# Shaping a nanobody interface against protoporphyrinogen IX dehydrogenase

The target is the quinone-dependent protoporphyrinogen IX dehydrogenase of Gammaproteobacteria, an enzyme of heme biosynthesis. The site spans helices, strands and loops, mixing hydrophobic side chains with charged ones. The binder is a 113-residue nanobody.

Target sequence: MLVSNILIIYSSVHGQTRKICEYLEQQLEAVGNTVTASSIDDVPDLAVFDKVILGASIRNGKHNPSVYEFISHNRVMLEQKVTSFFSVNLVARKPAKNTVETNPYTKAFLEKTDWRPTLLKVVAGNIDYQGYGAMDRNIIRFIMWITKGPTDANTKIEYTDWAKVETYAQEFHAL

Starting nanobody sequence: DVQLQASGGGSVQAGGSLRLSCVASQNITDFFAMGWYRQVPGSQRERVALIGRRLIIYAGSVEGRFTISRDNAKNSIYLQMNNLKPEDSAVYYCRAFRSSGYWGQGTQVTVSS

Here is the predicted structure of the unmutated complex.
């Protein structure tokens, strides 16, 4: 397999998307790639990279608008590279909604932009109420309450399936 | 749920040509990319060519000799293989991408010297 110069861009609110991106970075580097990970707020020149991963979390039912602005601004260059997008969201903790075809946020992504990465993924996030600001904590507790998830203020649960993230890295490397 | 049927393999002398076809069970515009991979026994599958909406990539060993193409009306991709060499002998697989990479059945290509 050829090794590549890979850029991983994260749009992260509470750190889980960044953590997933760091794990992807480690997995991809372990097989010989050169990997750069950056916040979407500080993206280097795309021209020097062969492949791009864009990861984004959900806040207030949406990916950050900067995700769509980045895609629009870089559309031509992104379409000329091997790419992937992944959404990080709590709805994906549920087996009935943990695929691109069944998850509402990947559906929303496909409606909001006509950019089609080489791979599109969805990854379950985590809950760590103590790590949130008060507004986000209340919004997330409300959403969990109506979806019959945990609402105890001390809840800290890891829903991310790290074996699936490993498989994702392997699949992306082989592109 | 995704079925990919590859065909067009066979035996050919070095310098010859073959055309591989891959027909998908669903509309290929639903995929974000499709490609051809090949495998020699004892080795991992390697990318030969990848076609996306604006992306075409070839392995360096086949660039200039192989051409990938797509026909949306026939739900198919093709691999035109010219100036074949014995090292091109392998099982060739079609692959389609969206949420995961979906494999088709392989088709054998054998190039004799």

Residues are numbered sequentially along each chain, not by an antibody scheme. All structures and outcomes here come from a structural model, so they are plausible predictions that no experiment has verified.

At the start, the nanobody's CDR1 loop lies against target Arg116 to Leu120, and CDR2 follows target Glu79 to Val82. CDR3 reaches from target Glu101 across Leu119 to Glu171. Each variant is compared with the baseline, the best design so far.

## The CDR2 contacts and the base of CDR3

The first variant, Arg54Lys/Leu55Arg in CDR2, is predicted to weaken binding greatly. In the baseline, Arg54 forms a salt bridge with target Glu79, and Leu55 rests on target Gln80, Lys81 and Val82. The variant cannot be placed reliably. Lysine preserves the charge at 54, whereas arginine at 55 brings a new charge to a hydrophobic contact, but their effects cannot be separated.

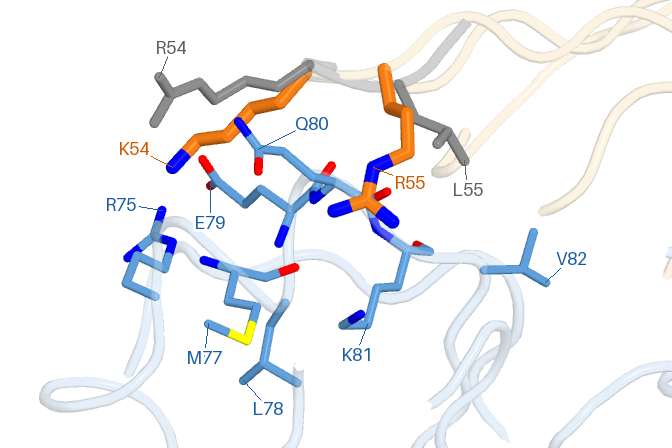
Arg54Lys/Leu55Arg laid onto the baseline pose near target Glu79, Lys81 and Val82, with old side chains gray, new ones orange and target residues blue. Throughout, dashed lines are the polar contacts of just the one model drawn; the text counts only contacts that most of the models share.

With Gly101Lys in CDR3, predicted affinity falls steeply. The backbone of Gly101 hydrogen-bonds to target Glu171, and although lysine might seem a good partner for that acid, no dependable binding mode emerges. The position may lack room for a side chain or need a conformation that favors glycine.

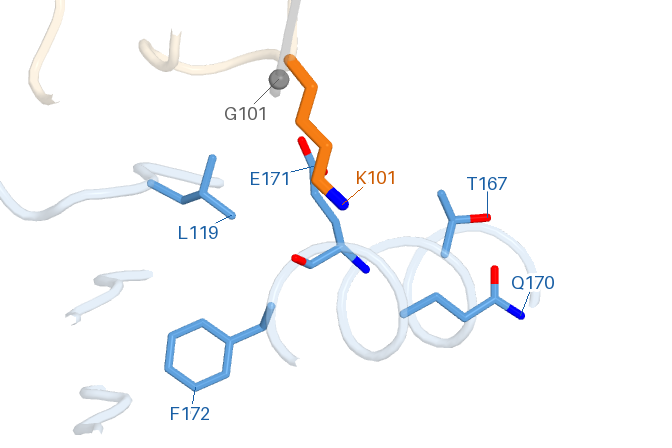
Gly101Lys laid onto the baseline pose near target Gln170, Glu171 and Phe172.

Phe32Met/Leu55His, spanning CDR1 and CDR2, is predicted to be strongly deleterious. Phe32 normally lies against target Arg116, Pro117, Thr118 and Leu120. Methionine replaces its ring with a flexible chain, while histidine makes the contact with target Val82 more polar. Either could contribute, and the modelled complex is too uncertain to show new contacts.

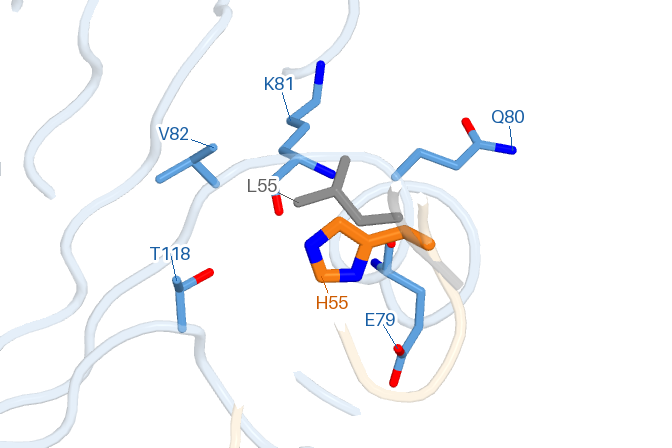
Leu55His beside target Gln80, Lys81 and Val82.

Arg98Gly in CDR3 is predicted to impair binding severely. Arg98 makes a salt bridge with target Glu101 and a backbone hydrogen bond with target Leu120, whereas the variant has no well-defined pose. Glycine removes the charge and may also loosen the loop.

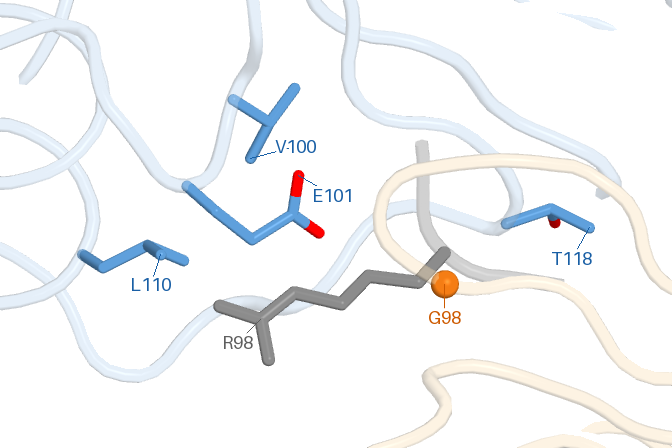
Arg98Gly superimposed on the baseline pose near target Val100, Glu101 and Leu110.

Predicted affinity falls sharply for Leu55Thr/Gly101Val. Threonine offers less nonpolar surface to target Val82, and valine adds a branched side chain where the backbone approaches target Glu171. With no reliable structure for the pair, neither can be singled out.

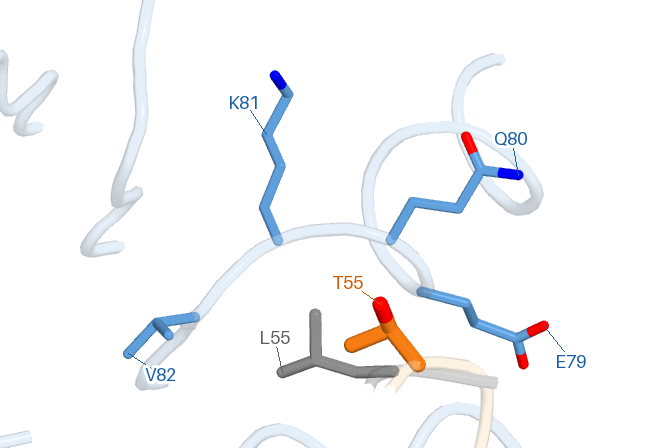
Leu55Thr laid onto the baseline pose beside target Gln80, Lys81 and Val82.

Gly101Ser alone is predicted to diminish binding greatly. The model no longer settles on a pose, so the fate of the bond to target Glu171 is unknown. That serine fares poorly, like lysine and the valine-containing pair, suggests that even a small side chain disturbs this part of the starting loop.

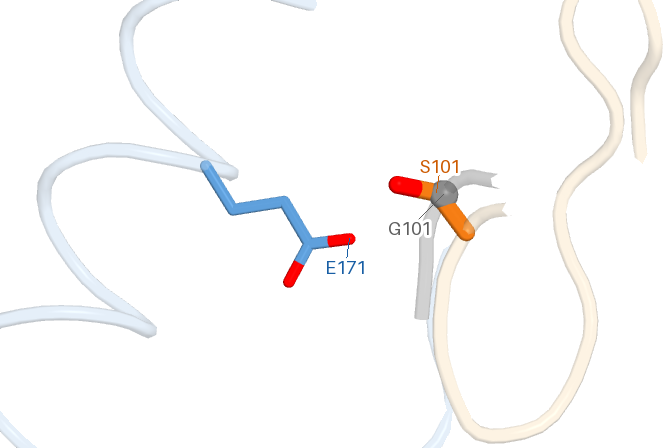
Gly101Ser superimposed on the baseline pose beside target Glu171.

## CDR1 and the target segment from Arg116 to Leu120

Phe32Tyr is predicted to weaken binding. It adds only a hydroxyl to the ring lying against target Pro117 and Leu120, yet the nanobody's placement becomes uncertain. The longer, polar-tipped ring may fit this patch poorly. The starting design remains the baseline.

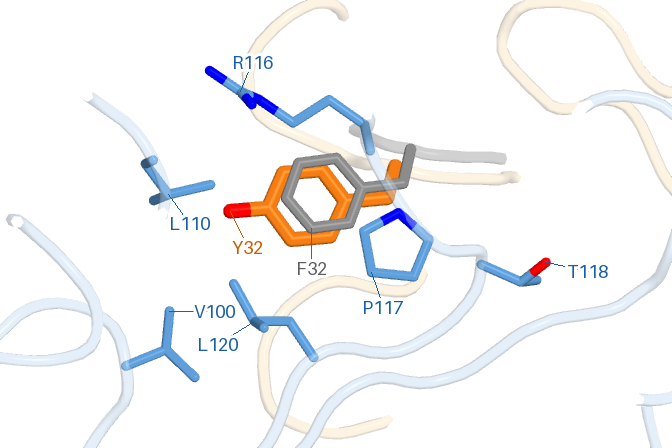
Phe32Tyr among target Leu110, Arg116, Pro117 and Leu120.

With Phe32Asn, predicted affinity rises. Asparagine keeps contact with target Arg116 and Pro117, gives up Thr118 and Leu120, and hydrogen-bonds to the Pro117 backbone. Its short amide may find a polar partner that tyrosine cannot.

Elsewhere, binder Arg54 gains contact with target Val76, while binder Arg98 loses both its interactions and Gly101 loses its bond to target Glu171. Those bonds therefore appear dispensable, and the earlier results at 98 and 101 may partly reflect loop shape. Phe32Asn is carried forward.

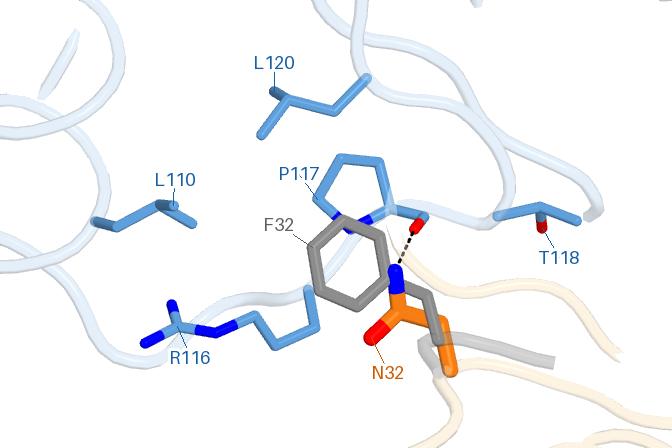
Phe32Asn beside target Arg116, Pro117 and Thr118.

Ser99Gly in CDR3 is predicted to strengthen binding. Ser99 touches target Val100 and hydrogen-bonds to target Glu101. Glycine instead pairs its backbone with that of target Leu120, while binder Tyr102 gains a bond to Glu101. Removing the side chain plausibly lets the loop settle against the target strand. The baseline now carries Phe32Asn/Ser99Gly.

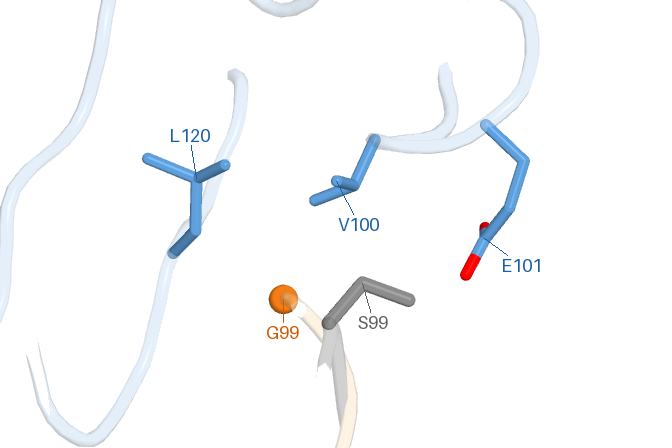
Ser99Gly near target Val100, Glu101 and Leu120.

## The patches around target Leu119 and Val82

Arg54Lys/Phe97Ile is predicted to be deleterious. Lys54 retains the salt bridge to target Glu79 but loses arginine's contacts with Val76 and Gln80. In CDR3, Phe97 spans target Thr118, Leu119 and Leu175, whereas isoleucine reaches only Leu119.

Binder Arg53 and Arg95 also lose salt bridges to target Glu79 and Glu171, respectively, and Gly99 loses its backbone bond. Arg53 now sits against the like-charged target Arg116. A hydrogen bond gained between binder Tyr37 and the backbone of target Ala174 apparently does not compensate.

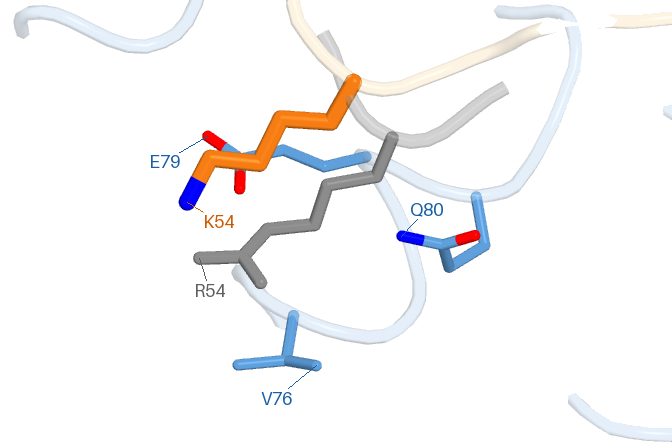
Arg54Lys beside target Val76, Glu79 and Gln80.

For Ile57Leu/Phe97Asn, predicted affinity falls a long way. Ile57 in CDR2 only grazes target Val82, while Phe97 covers a largely nonpolar patch. Replacing that ring with a small amide is the likelier cause, although the mutations are not isolated and the variant has no trustworthy pose.

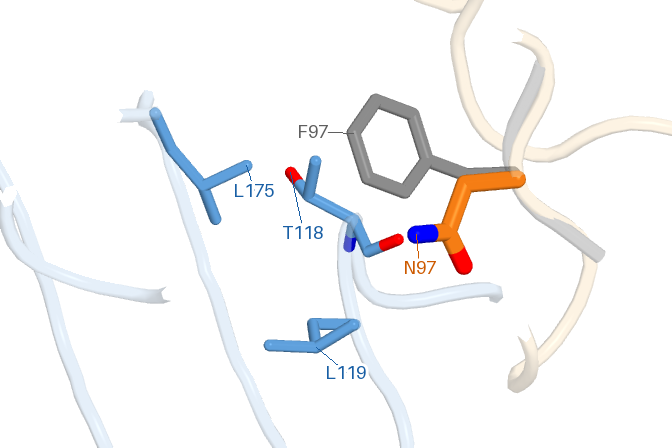
Phe97Asn laid onto the baseline pose against target Thr118, Leu119 and Leu175.

Ile57Arg/Gly99Ser is predicted to impair binding. Arg57 hydrogen-bonds to the backbone of target Gln80, and binder Leu55 shifts from Gln80 to target Lys81. Ser99 recovers its contacts with target Val100 and Glu101, but the backbone bond to Leu120 disappears, as does the bond from binder Tyr102 to Glu101. Undoing Ser99Gly could explain the decline, though the role of Arg57 is unresolved.

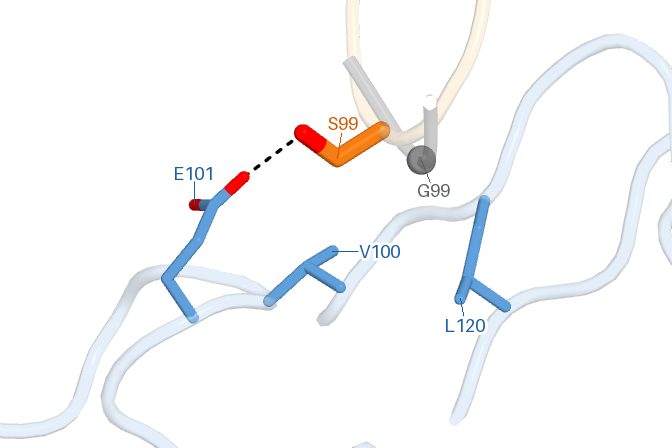
Gly99Ser near target Val100, Glu101 and Leu120.

On its own, Ile57Lys is predicted to diminish binding. Both side chains merely brush target Val82, so the contacts do not explain the difference.

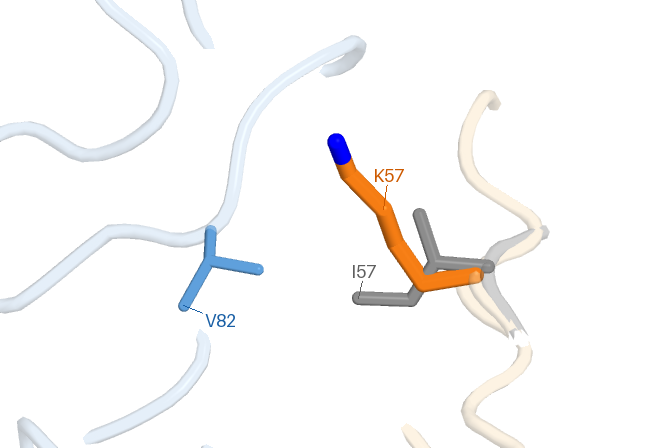
Ile57Lys beside target Val82.

Asn32Phe/Ile57Lys is predicted to boost binding. The restored Phe32 gives up the hydrogen bond to target Pro117 but lies against Leu110, Arg116 and Pro117, a different footprint from the one it has at the start. Lys57 now rests on target Val82, and binder Leu55 adds contact with target Lys81.

Because Ile57Lys alone is unfavorable, phenylalanine appears preferable to asparagine when Lys57 and Gly99 are present, the reverse of their order in the starting design. The changed loops may let the ring seat differently. Both mutations are kept, so the baseline differs from the start by Ile57Lys/Ser99Gly.

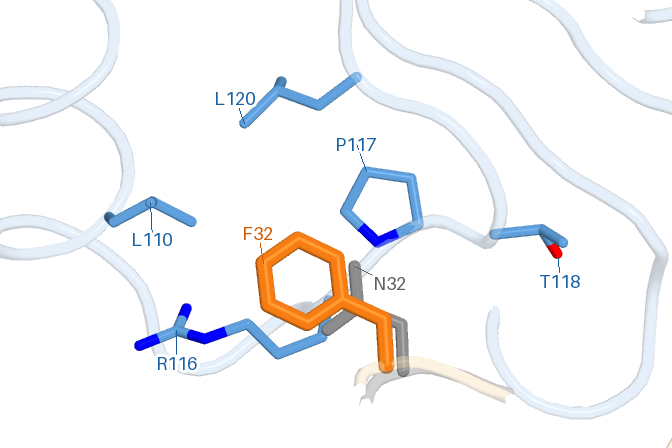
Asn32Phe among target Leu110, Arg116 and Pro117.

## Side-chain shape in CDR2 and CDR3

Leu55Ile/Gly99Ala is predicted to weaken binding drastically. Isoleucine moves the branch point of the side chain lying along target Gln80 to Val82, and alanine adds a methyl group where the backbone meets target Leu120. Either could spoil a close fit, but the model gives no clear arrangement to inspect.

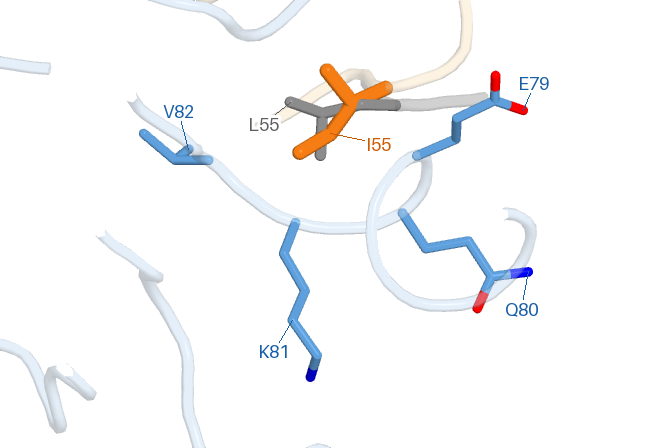
Leu55Ile beside target Gln80, Lys81 and Val82.

Predicted affinity falls with Phe97Met. Methionine keeps the contact with target Thr118 but loses Leu119 and Leu175. This single mutation suggests that hydrophobicity alone is insufficient, and that a broad ring spans the patch better. The pairs containing Ile97 and Asn97 are consistent with that reading.

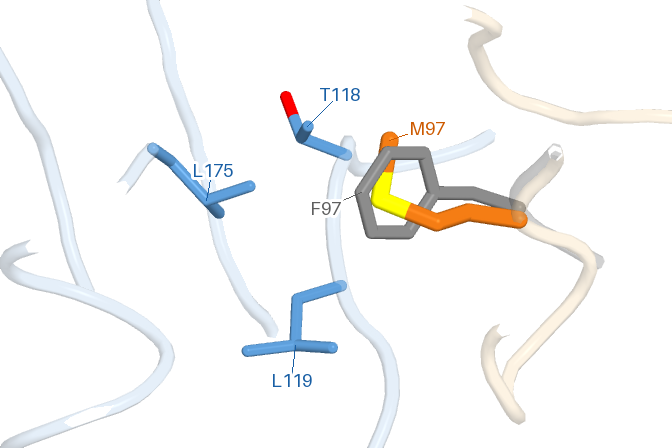
Phe97Met near target Thr118, Leu119 and Leu175.

Gly99Ala/Ser100Phe is predicted to be highly deleterious. In the baseline, Gly99 bonds to the backbone of target Leu120 and Ser100 to target Glu101; the variant cannot be positioned with confidence. Alanine may hinder the close approach, and phenylalanine replaces a small hydroxyl-bearing residue with a bulky ring beside an acid. Their separate contributions are unknown.

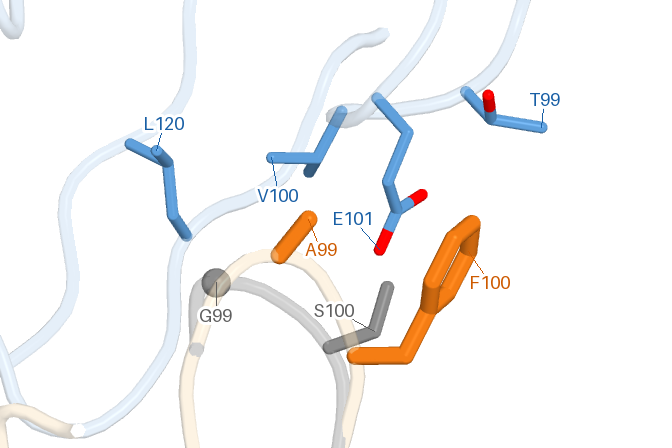
Gly99Ala/Ser100Phe laid onto the baseline pose near target Val100, Glu101 and Leu120.

## The interface as a whole

The best design overall carries Ile57Lys/Ser99Gly, and its predicted binding is far better than that of the start.

Final nanobody sequence: DVQLQASGGGSVQAGGSLRLSCVASQNITDFFAMGWYRQVPGSQRERVALIGRRLIKYAGSVEGRFTISRDNAKNSIYLQMNNLKPEDSAVYYCRAFRGSGYWGQGTQVTVSS

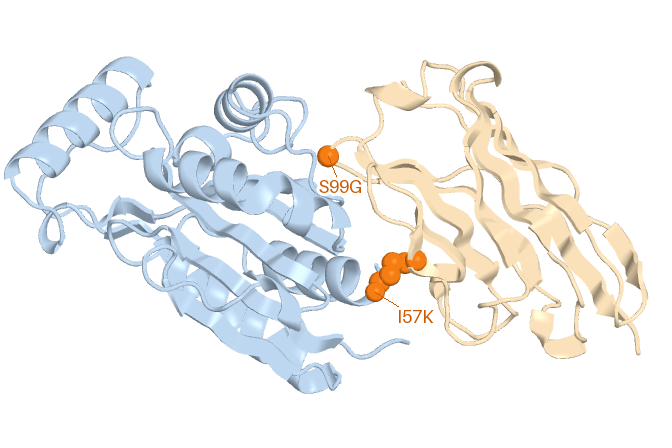
The final complex, with the target pale blue, the nanobody pale orange and the residues changed by Ile57Lys/Ser99Gly as orange spheres.

The predictions favor three hydrophobic anchors on the binder: Phe97 across target Thr118, Leu119 and Leu175; Leu55 along target Gln80 to Val82; and Phe32 against target Leu110, Arg116 and Pro117. The evidence for Leu55 comes only from paired mutations. The choice at 32 depends on context, and Lys57 is favored only together with Phe32.

Around these anchors, the modelled interface supplies partners for the target's acids. Binder Arg53 and Arg54 pair with Glu79, Arg95 pairs with Glu171, and Ser100 and Tyr102 hydrogen-bond to Glu101. Glycine is favored at binder position 99, where the backbone meets target Leu120.

The predictions argue against losing the ring at binder position 97 and, as tested in the starting design, against tyrosine at 32, glycine at 98 or a side chain at 101.